Student: The site on this carboxypeptidase regulatory-like domain-containing protein from Betaproteobacteria mixes valines and tyrosines with glutamines and acidic residues. How can a minibinder cover the greasy parts while satisfying their polar neighbours?

The target: MNTIHSQQYSALMLGLLLGLAPLALHAEDAMPATLQAANLQIQQQNGIAYLSGGVGQDESQAIKQSAGYSLHLTFSEGGGQYVVGVDVDIRTSKGQPVLSLQQVGPLLYADLPAGSYRVDASYMGMRQQRNVQLGRNGSRSLNFNWR

The starting binder: MTEEQKEQVENFAPLFKKLFKKYGLGRDVPEEEIKNVLREVAETAKTEKEAWELFKERMREVLGISEEEIEKNEKILYNKLMGFLANMGLKRQQ

Structure prediction before any mutation:
Amino acid sequence: MNTIHSQQYSALMLGLLLGLAPLALHAEDAMPATLQAANLQIQQQNGIAYLSGGVGQDESQAIKQSAGYSLHLTFSEGGGQYVVGVDVDIRTSKGQPVLSLQQVGPLLYADLPAGSYRVDASYMGMRQQRNVQLGRNGSRSLNFNWR
Amino acid sequence: MTEEQKEQVENFAPLFKKLFKKYGLGRDVPEEEIKNVLREVAETAKTEKEAWELFKERMREVLGISEEEIEKNEKILYNKLMGFLANMGLKRQQ
Repeated sequence: MNTIHSQQYSALMLGLLLGLAPLALHAEDAMPATLQAANLQIQQQNGIAYLSGGVGQDESQAIKQSAGYSLHLTFSEGGGQYVVGVDVDIRTSKGQPVLSLQQVGPLLYADLPAGSYRVDASYMGMRQQRNVQLGRNGSRSLNFNWR
Repeated sequence: MTEEQKEQVENFAPLFKKLFKKYGLGRDVPEEEIKNVLREVAETAKTEKEAWELFKERMREVLGISEEEIEKNEKILYNKLMGFLANMGLKRQQ
């Protein structure tokens, strides 16, 4: 069972020693109540915020309702059945690494800067690759289906 | 179970059967027995850990899949079960 690394907020707590502003600080202010209720945490890699999960209706709903994620990935097989165990590698069009995750799904929402990206997804040894252009506003959805 | 959940048992049983055949697990596992196991897991397990442990037990006891076969293919079996649970919309409980 993986341990959630929420203790990394220690540096933020040191900032609270400078005054009483913590009374106005909402540690989960950027975390909607639906994510907290589904026991989800916003994760980070290479400065990219992301949500991964969707095992369970509460998780799926919480992720789908989240705003501020420019790229929405959904993983399925057959006639649209969600899958788990997808390895994802996202790079810029020039090959710079952006996000590399293992064993994700059925949903992955990531907040990528505007730009051109190549998204590689592997499920059960079957690789699919999609190119995507992200603008400064809105979101793009990519559905990966393995038949 | 809800009607939607019953439909997901029907959808996943053939997916598990195909998986078992692809990786040589068991001896032509009957789809109806897979459905029975999936129903029991969905109705009984409260957590993903409980679901996985019960599913392993039933693969051995009901579906005729050996412990060795399960261990050798643990990742793909676990991932398929988690996919099933995701489609069932299990509520988190603690």

Tutor: All structures and binding effects here are predictions, with no binder made or tested. Initially, the binder's fourth helix lies across target Tyr82, Val84 and Pro106, its first meets Glu77 and Gln81, and its third reaches Val55.

Student: What do the binder mutations Y23K and N87L do together?

Tutor: They give a predicted loss. Binder Tyr23 only grazes target Met124, but Asn87 rests against target Gln81 and Tyr82, hydrogen-bonding to the latter's backbone. Leucine's side chain cannot make that bond, a possible cause, although the mutations are not separated and the candidate has no reliable pose.

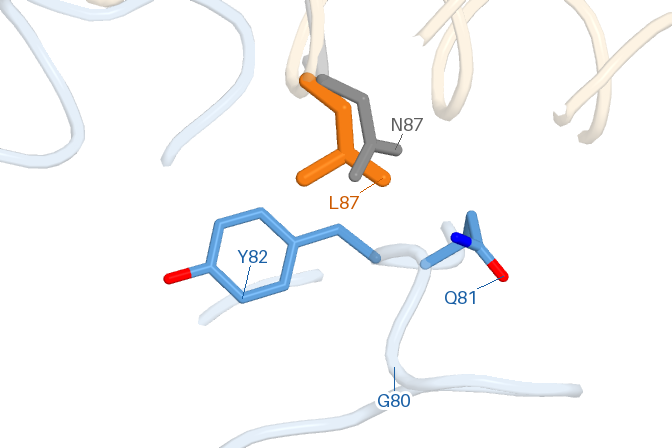
N87L overlaid on the earlier pose near target Gly80, Gln81 and Tyr82, with the old side chain gray, the new orange and the target blue. In every panel, a dashed line is a polar contact in that particular model; a bond that most other predictions lack is treated as absent in the text.

Student: And M82L, in the fourth helix?

Tutor: Predicted affinity is about unchanged. Both hydrophobic side chains lie against target Val84. The starting design remains the running best.

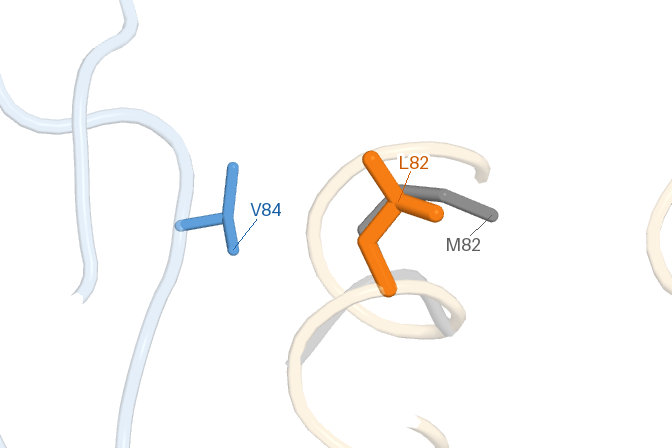
M82L beside target Val84.

Student: What about E48R, in the third helix?

Tutor: Predicted affinity increases, making this the running best. Binder Glu48 touches target Val55 but puts negative charge near target Glu59. Arginine keeps the valine contact and forms a salt bridge with Glu59, so the gain probably comes from replacing repulsion with attraction.

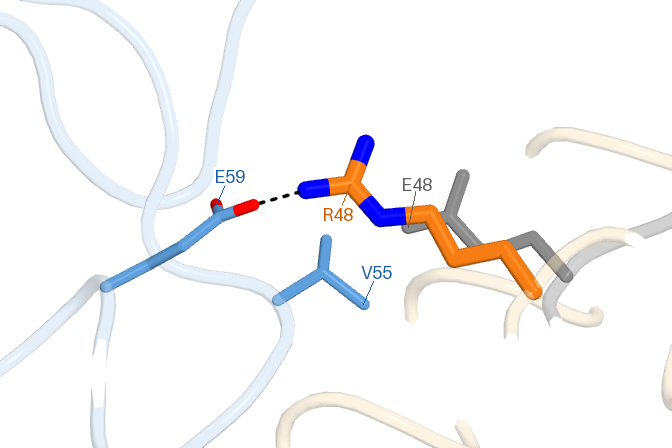
E48R beside target Val55 and Glu59.

Student: How does R48D with K91Q fare?

Tutor: It scores far below the running best, with no dependable pose. Aspartate cannot keep the bridge to target Glu59, while binder Lys91 only brushes target Gln57. Since glutamate at 48 allows a pose, aspartate's shorter reach or the second mutation may add to the charge penalty.

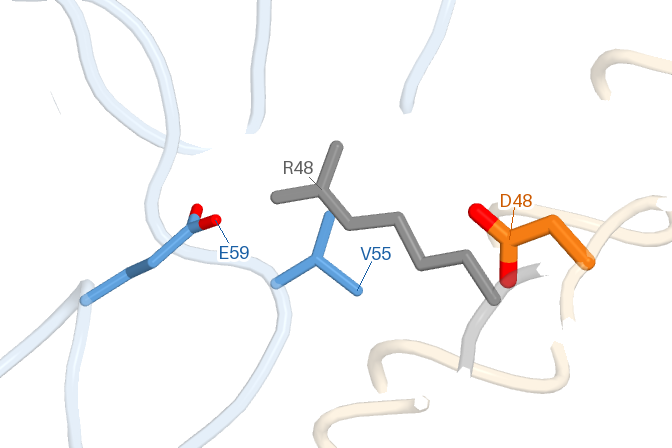
R48D with target Val55 and Glu59.

Student: And E61D, in the third helix?

Tutor: The candidate scores about level. Neither acid makes lasting contact with the target, which may explain the indifference.

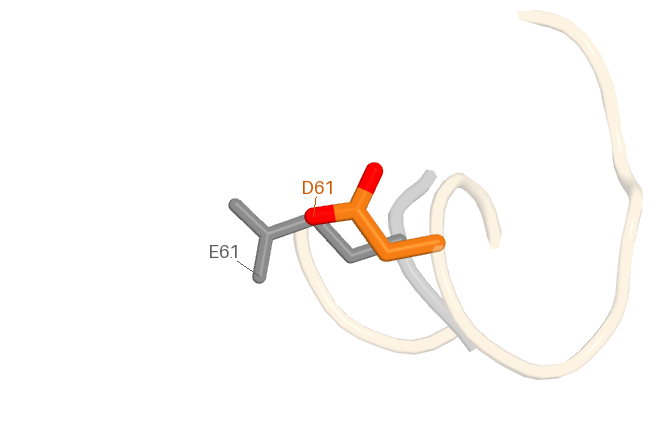
E61D, with no target residue near enough to draw.

Student: What happens with N79Y and K91Y?

Tutor: There is a large predicted loss. Binder Asn79 sits against target Val84 and Gly85 and hydrogen-bonds to Gln103, whereas binder Lys91 is peripheral. Tyrosine may be too bulky at 79, but the candidate cannot be placed reliably, and either mutation could contribute.

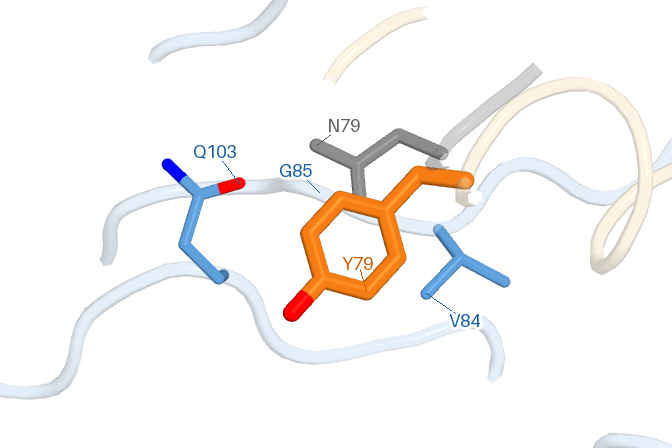
N79Y with target Val84, Gly85 and Gln103.

Student: What about I76P, in the fourth helix?

Tutor: Predicted binding hardly moves. Neither residue touches the target consistently. Proline often disrupts helices, but no penalty is apparent here.

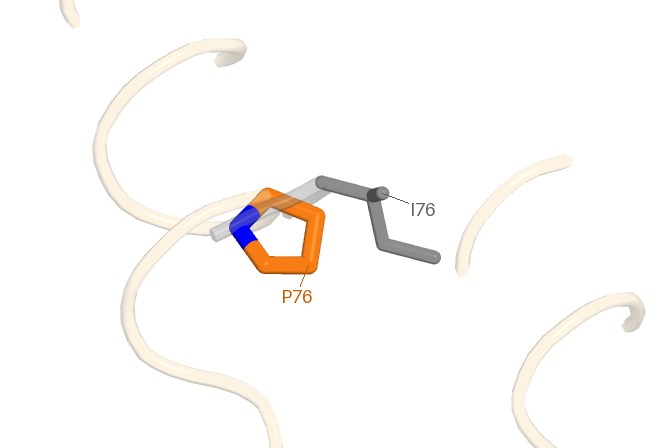
I76P, with no target residue close enough to show.

Student: And K91T, in the loop after that helix?

Tutor: It roughly ties with the running best. Lysine skims target Gln57, and threonine skims the stretch from Val55 to Asp58. Binder Asn11 regains contact with target Gln81, without evident benefit.

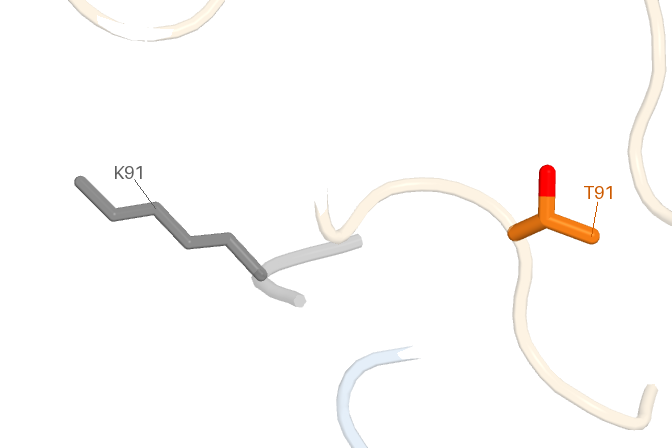
K91T, with the old binder overlaid on the new pose and no target residue near enough to draw.

Student: Next door, what does L90P do?

Tutor: This candidate is predicted to bind worse. Leucine lightly touches target Gly56 and Gln57, while proline sits more firmly against Gln57, so the contacts don't explain the loss. Proline may restrict the loop's backbone unfavorably.

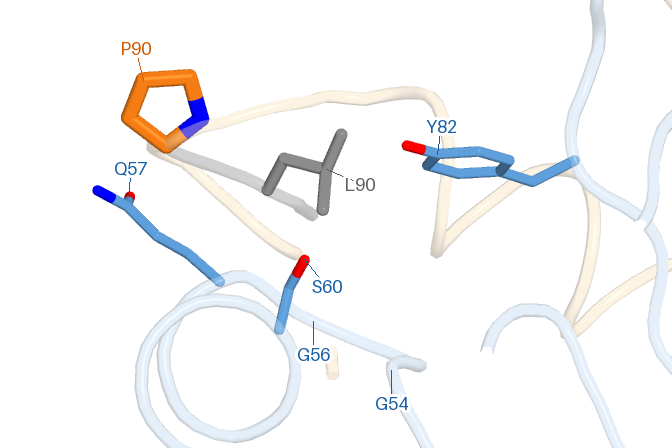
L90P near target Gly56, Gln57 and Tyr82.

Student: And L90M?

Tutor: Predicted affinity stays about the same. Methionine gives up leucine's faint contacts, and binder Tyr23 settles against target Met124. The running best still carries only E48R.

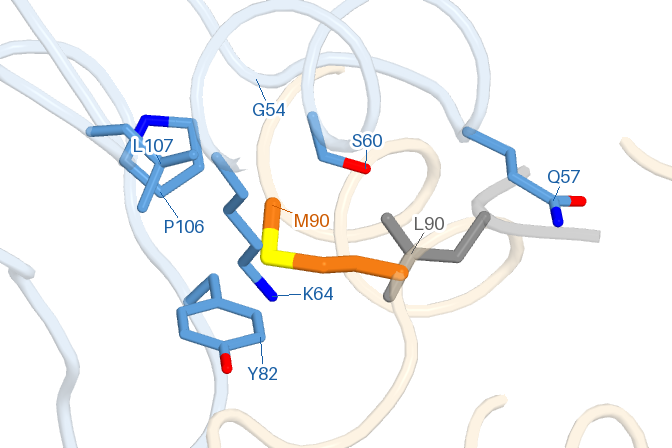
L90M near target Gln57, Ser60 and Tyr82.

Student: What about L15K with Y23F, in the first helix?

Tutor: The pair outperforms the running best in silico, and both mutations carry forward. Binder Leu15 only grazes target Glu77, whereas lysine forms a salt bridge with it and also lies against target Gln81. Binder Phe23 loses tyrosine's faint touch on target Met124. The bridge is a plausible cause, though this pairing doesn't isolate it.

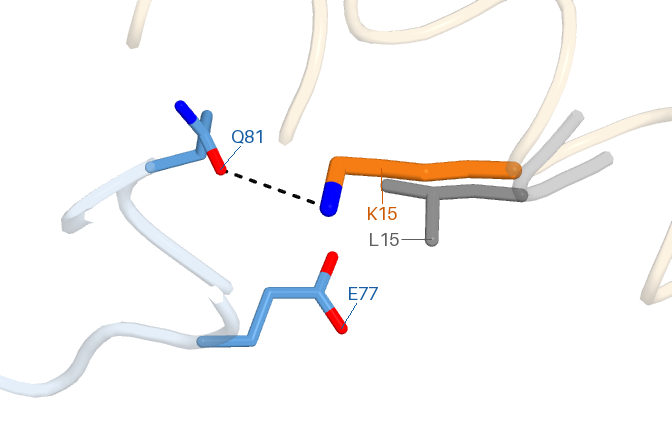
L15K beside target Glu77 and Gln81.

Student: From there, what does K15Y do?

Tutor: Predicted affinity decreases sharply. Tyrosine keeps neither the Glu77 bridge nor any stable target contact, and the binder shifts. Its Phe12, Asn79 and Ala86 lose contact with target Gln81, Gly85 and Tyr82, respectively, while its Leu90 meets target Ser60 and Tyr82. This suggests that Lys15 helps anchor the whole pose.

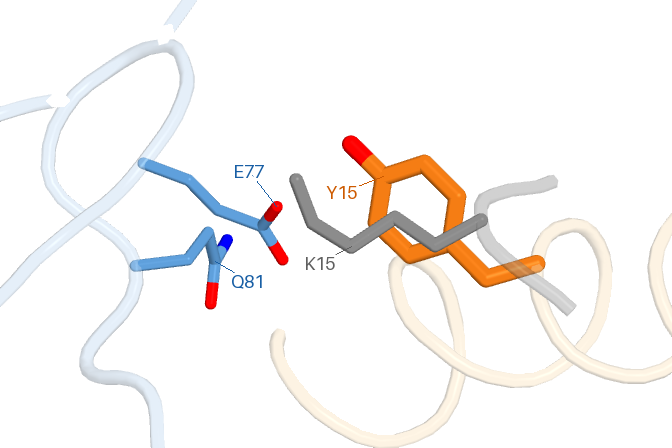
K15Y with target Glu77 and Gln81.

Student: How about N79Y with A86L?

Tutor: That underperforms by a wide margin in silico, leaving no trustworthy pose. Asparagine's hydrogen bond to target Gln103 is again given up, and leucine needs more room than binder Ala86, which nestles against target Tyr82 and Pro106. Crowding at either position could be responsible.

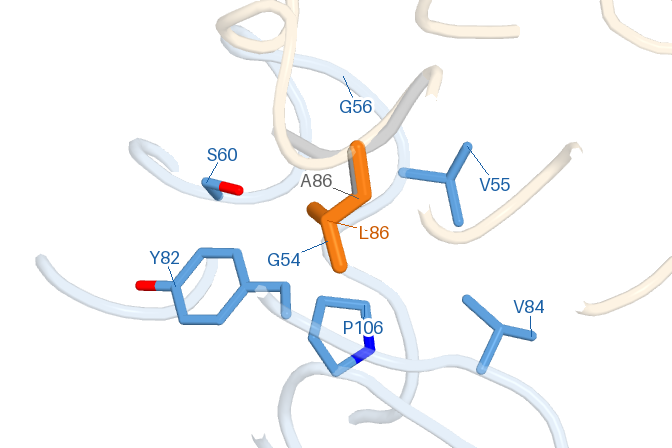
A86L overlaid on the earlier pose near target Val55, Tyr82, Val84 and Pro106.

Student: And K15F with A86Y?

Tutor: The candidate is predicted to bind far worse. Phenylalanine has no charge to offer target Glu77, and tyrosine may not fit alanine's space beside target Tyr82 and Pro106. With its placement uncertain, both explanations remain inferences.

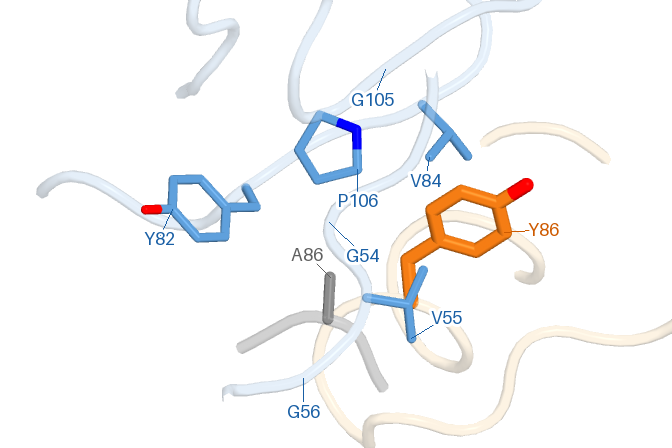
A86Y near target Val55, Tyr82, Val84 and Pro106.

Student: What about K15N with M82L?

Tutor: The predicted loss is large. Binder Asn15 hydrogen-bonds to target Glu77 but loses the salt bridge and the Gln81 contact. Binder Leu82 touches target Val55 and Val84, just as methionine does. Since M82L alone is neutral in the starting design, K15N is the likelier cause.

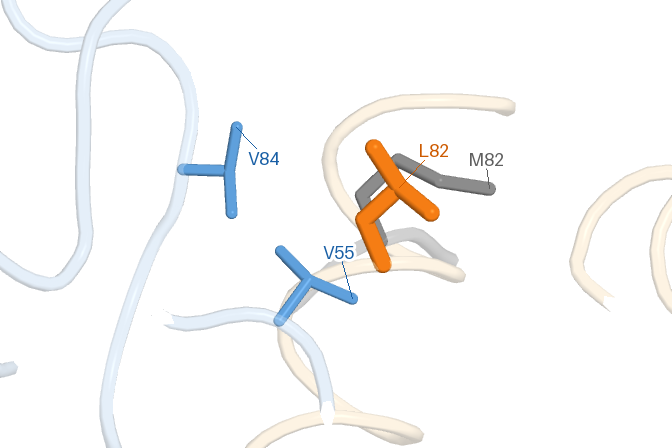
M82L beside target Val55 and Val84.

Student: And Q93I, in the binder's terminal loop?

Tutor: It brings a large predicted gain and becomes the running best. Glutamine scarcely reaches target Val55, whereas isoleucine packs against it. Binder Lys91 gains a backbone-to-backbone hydrogen bond with target Asp58, while binder Met82 loses its Val55 contact. Hydrophobic packing plausibly holds the loop where its backbone can pair with the target's.

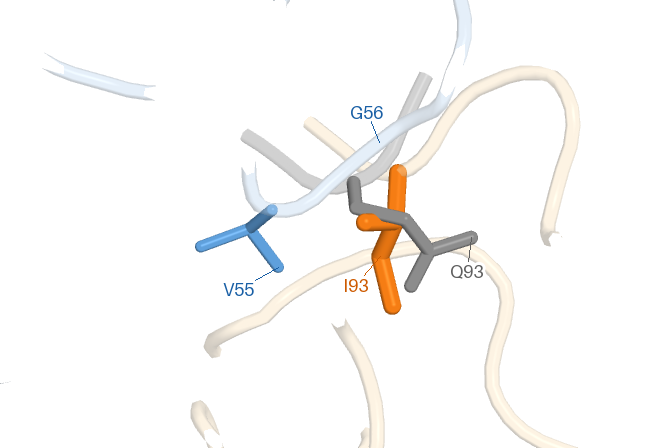
Q93I beside target Val55 and Gly56.

Student: Which design is best overall?

Tutor: The one carrying L15K, Y23F, E48R and Q93I. It scores far above the start, with a confidently predicted interface.

Its sequence: MTEEQKEQVENFAPKFKKLFKKFGLGRDVPEEEIKNVLREVAETAKTRKEAWELFKERMREVLGISEEEIEKNEKILYNKLMGFLANMGLKRIQ

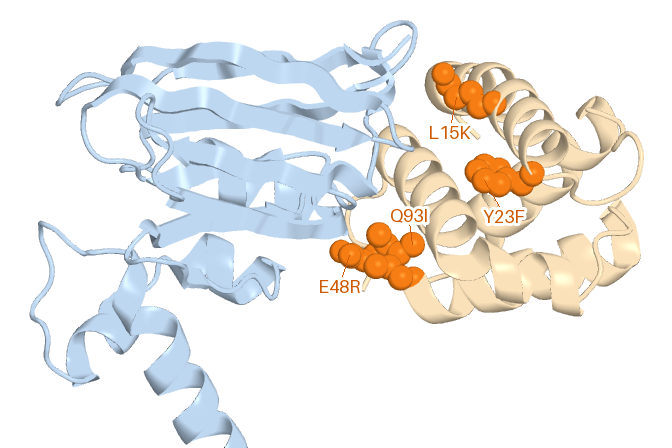
The final complex, with the target pale blue, the binder pale orange and side chains that differ from the start as orange spheres.

Student: So what does this target want from a binder?

Tutor: The predictions favor long, positive side chains facing its acids: binder Lys15 and Lys80 at target Glu77, Arg48 at Glu59, and Arg92 at Asp58, though positions 80 and 92 are never varied. They also favor hydrophobic cover for its valines, with isoleucine at binder position 93 against Val55 and methionine or leucine at 82 against Val84.

In the fourth helix, they favor keeping Ala86 small and retaining Asn79 and Asn87 for hydrogen bonds to target Gln103 and the Tyr82 backbone, although that evidence comes only from paired mutations. The binder changes they discourage are an acid at 48, an uncharged replacement for Lys15, proline at 90 and, more tentatively, bulky side chains at 79 or 86.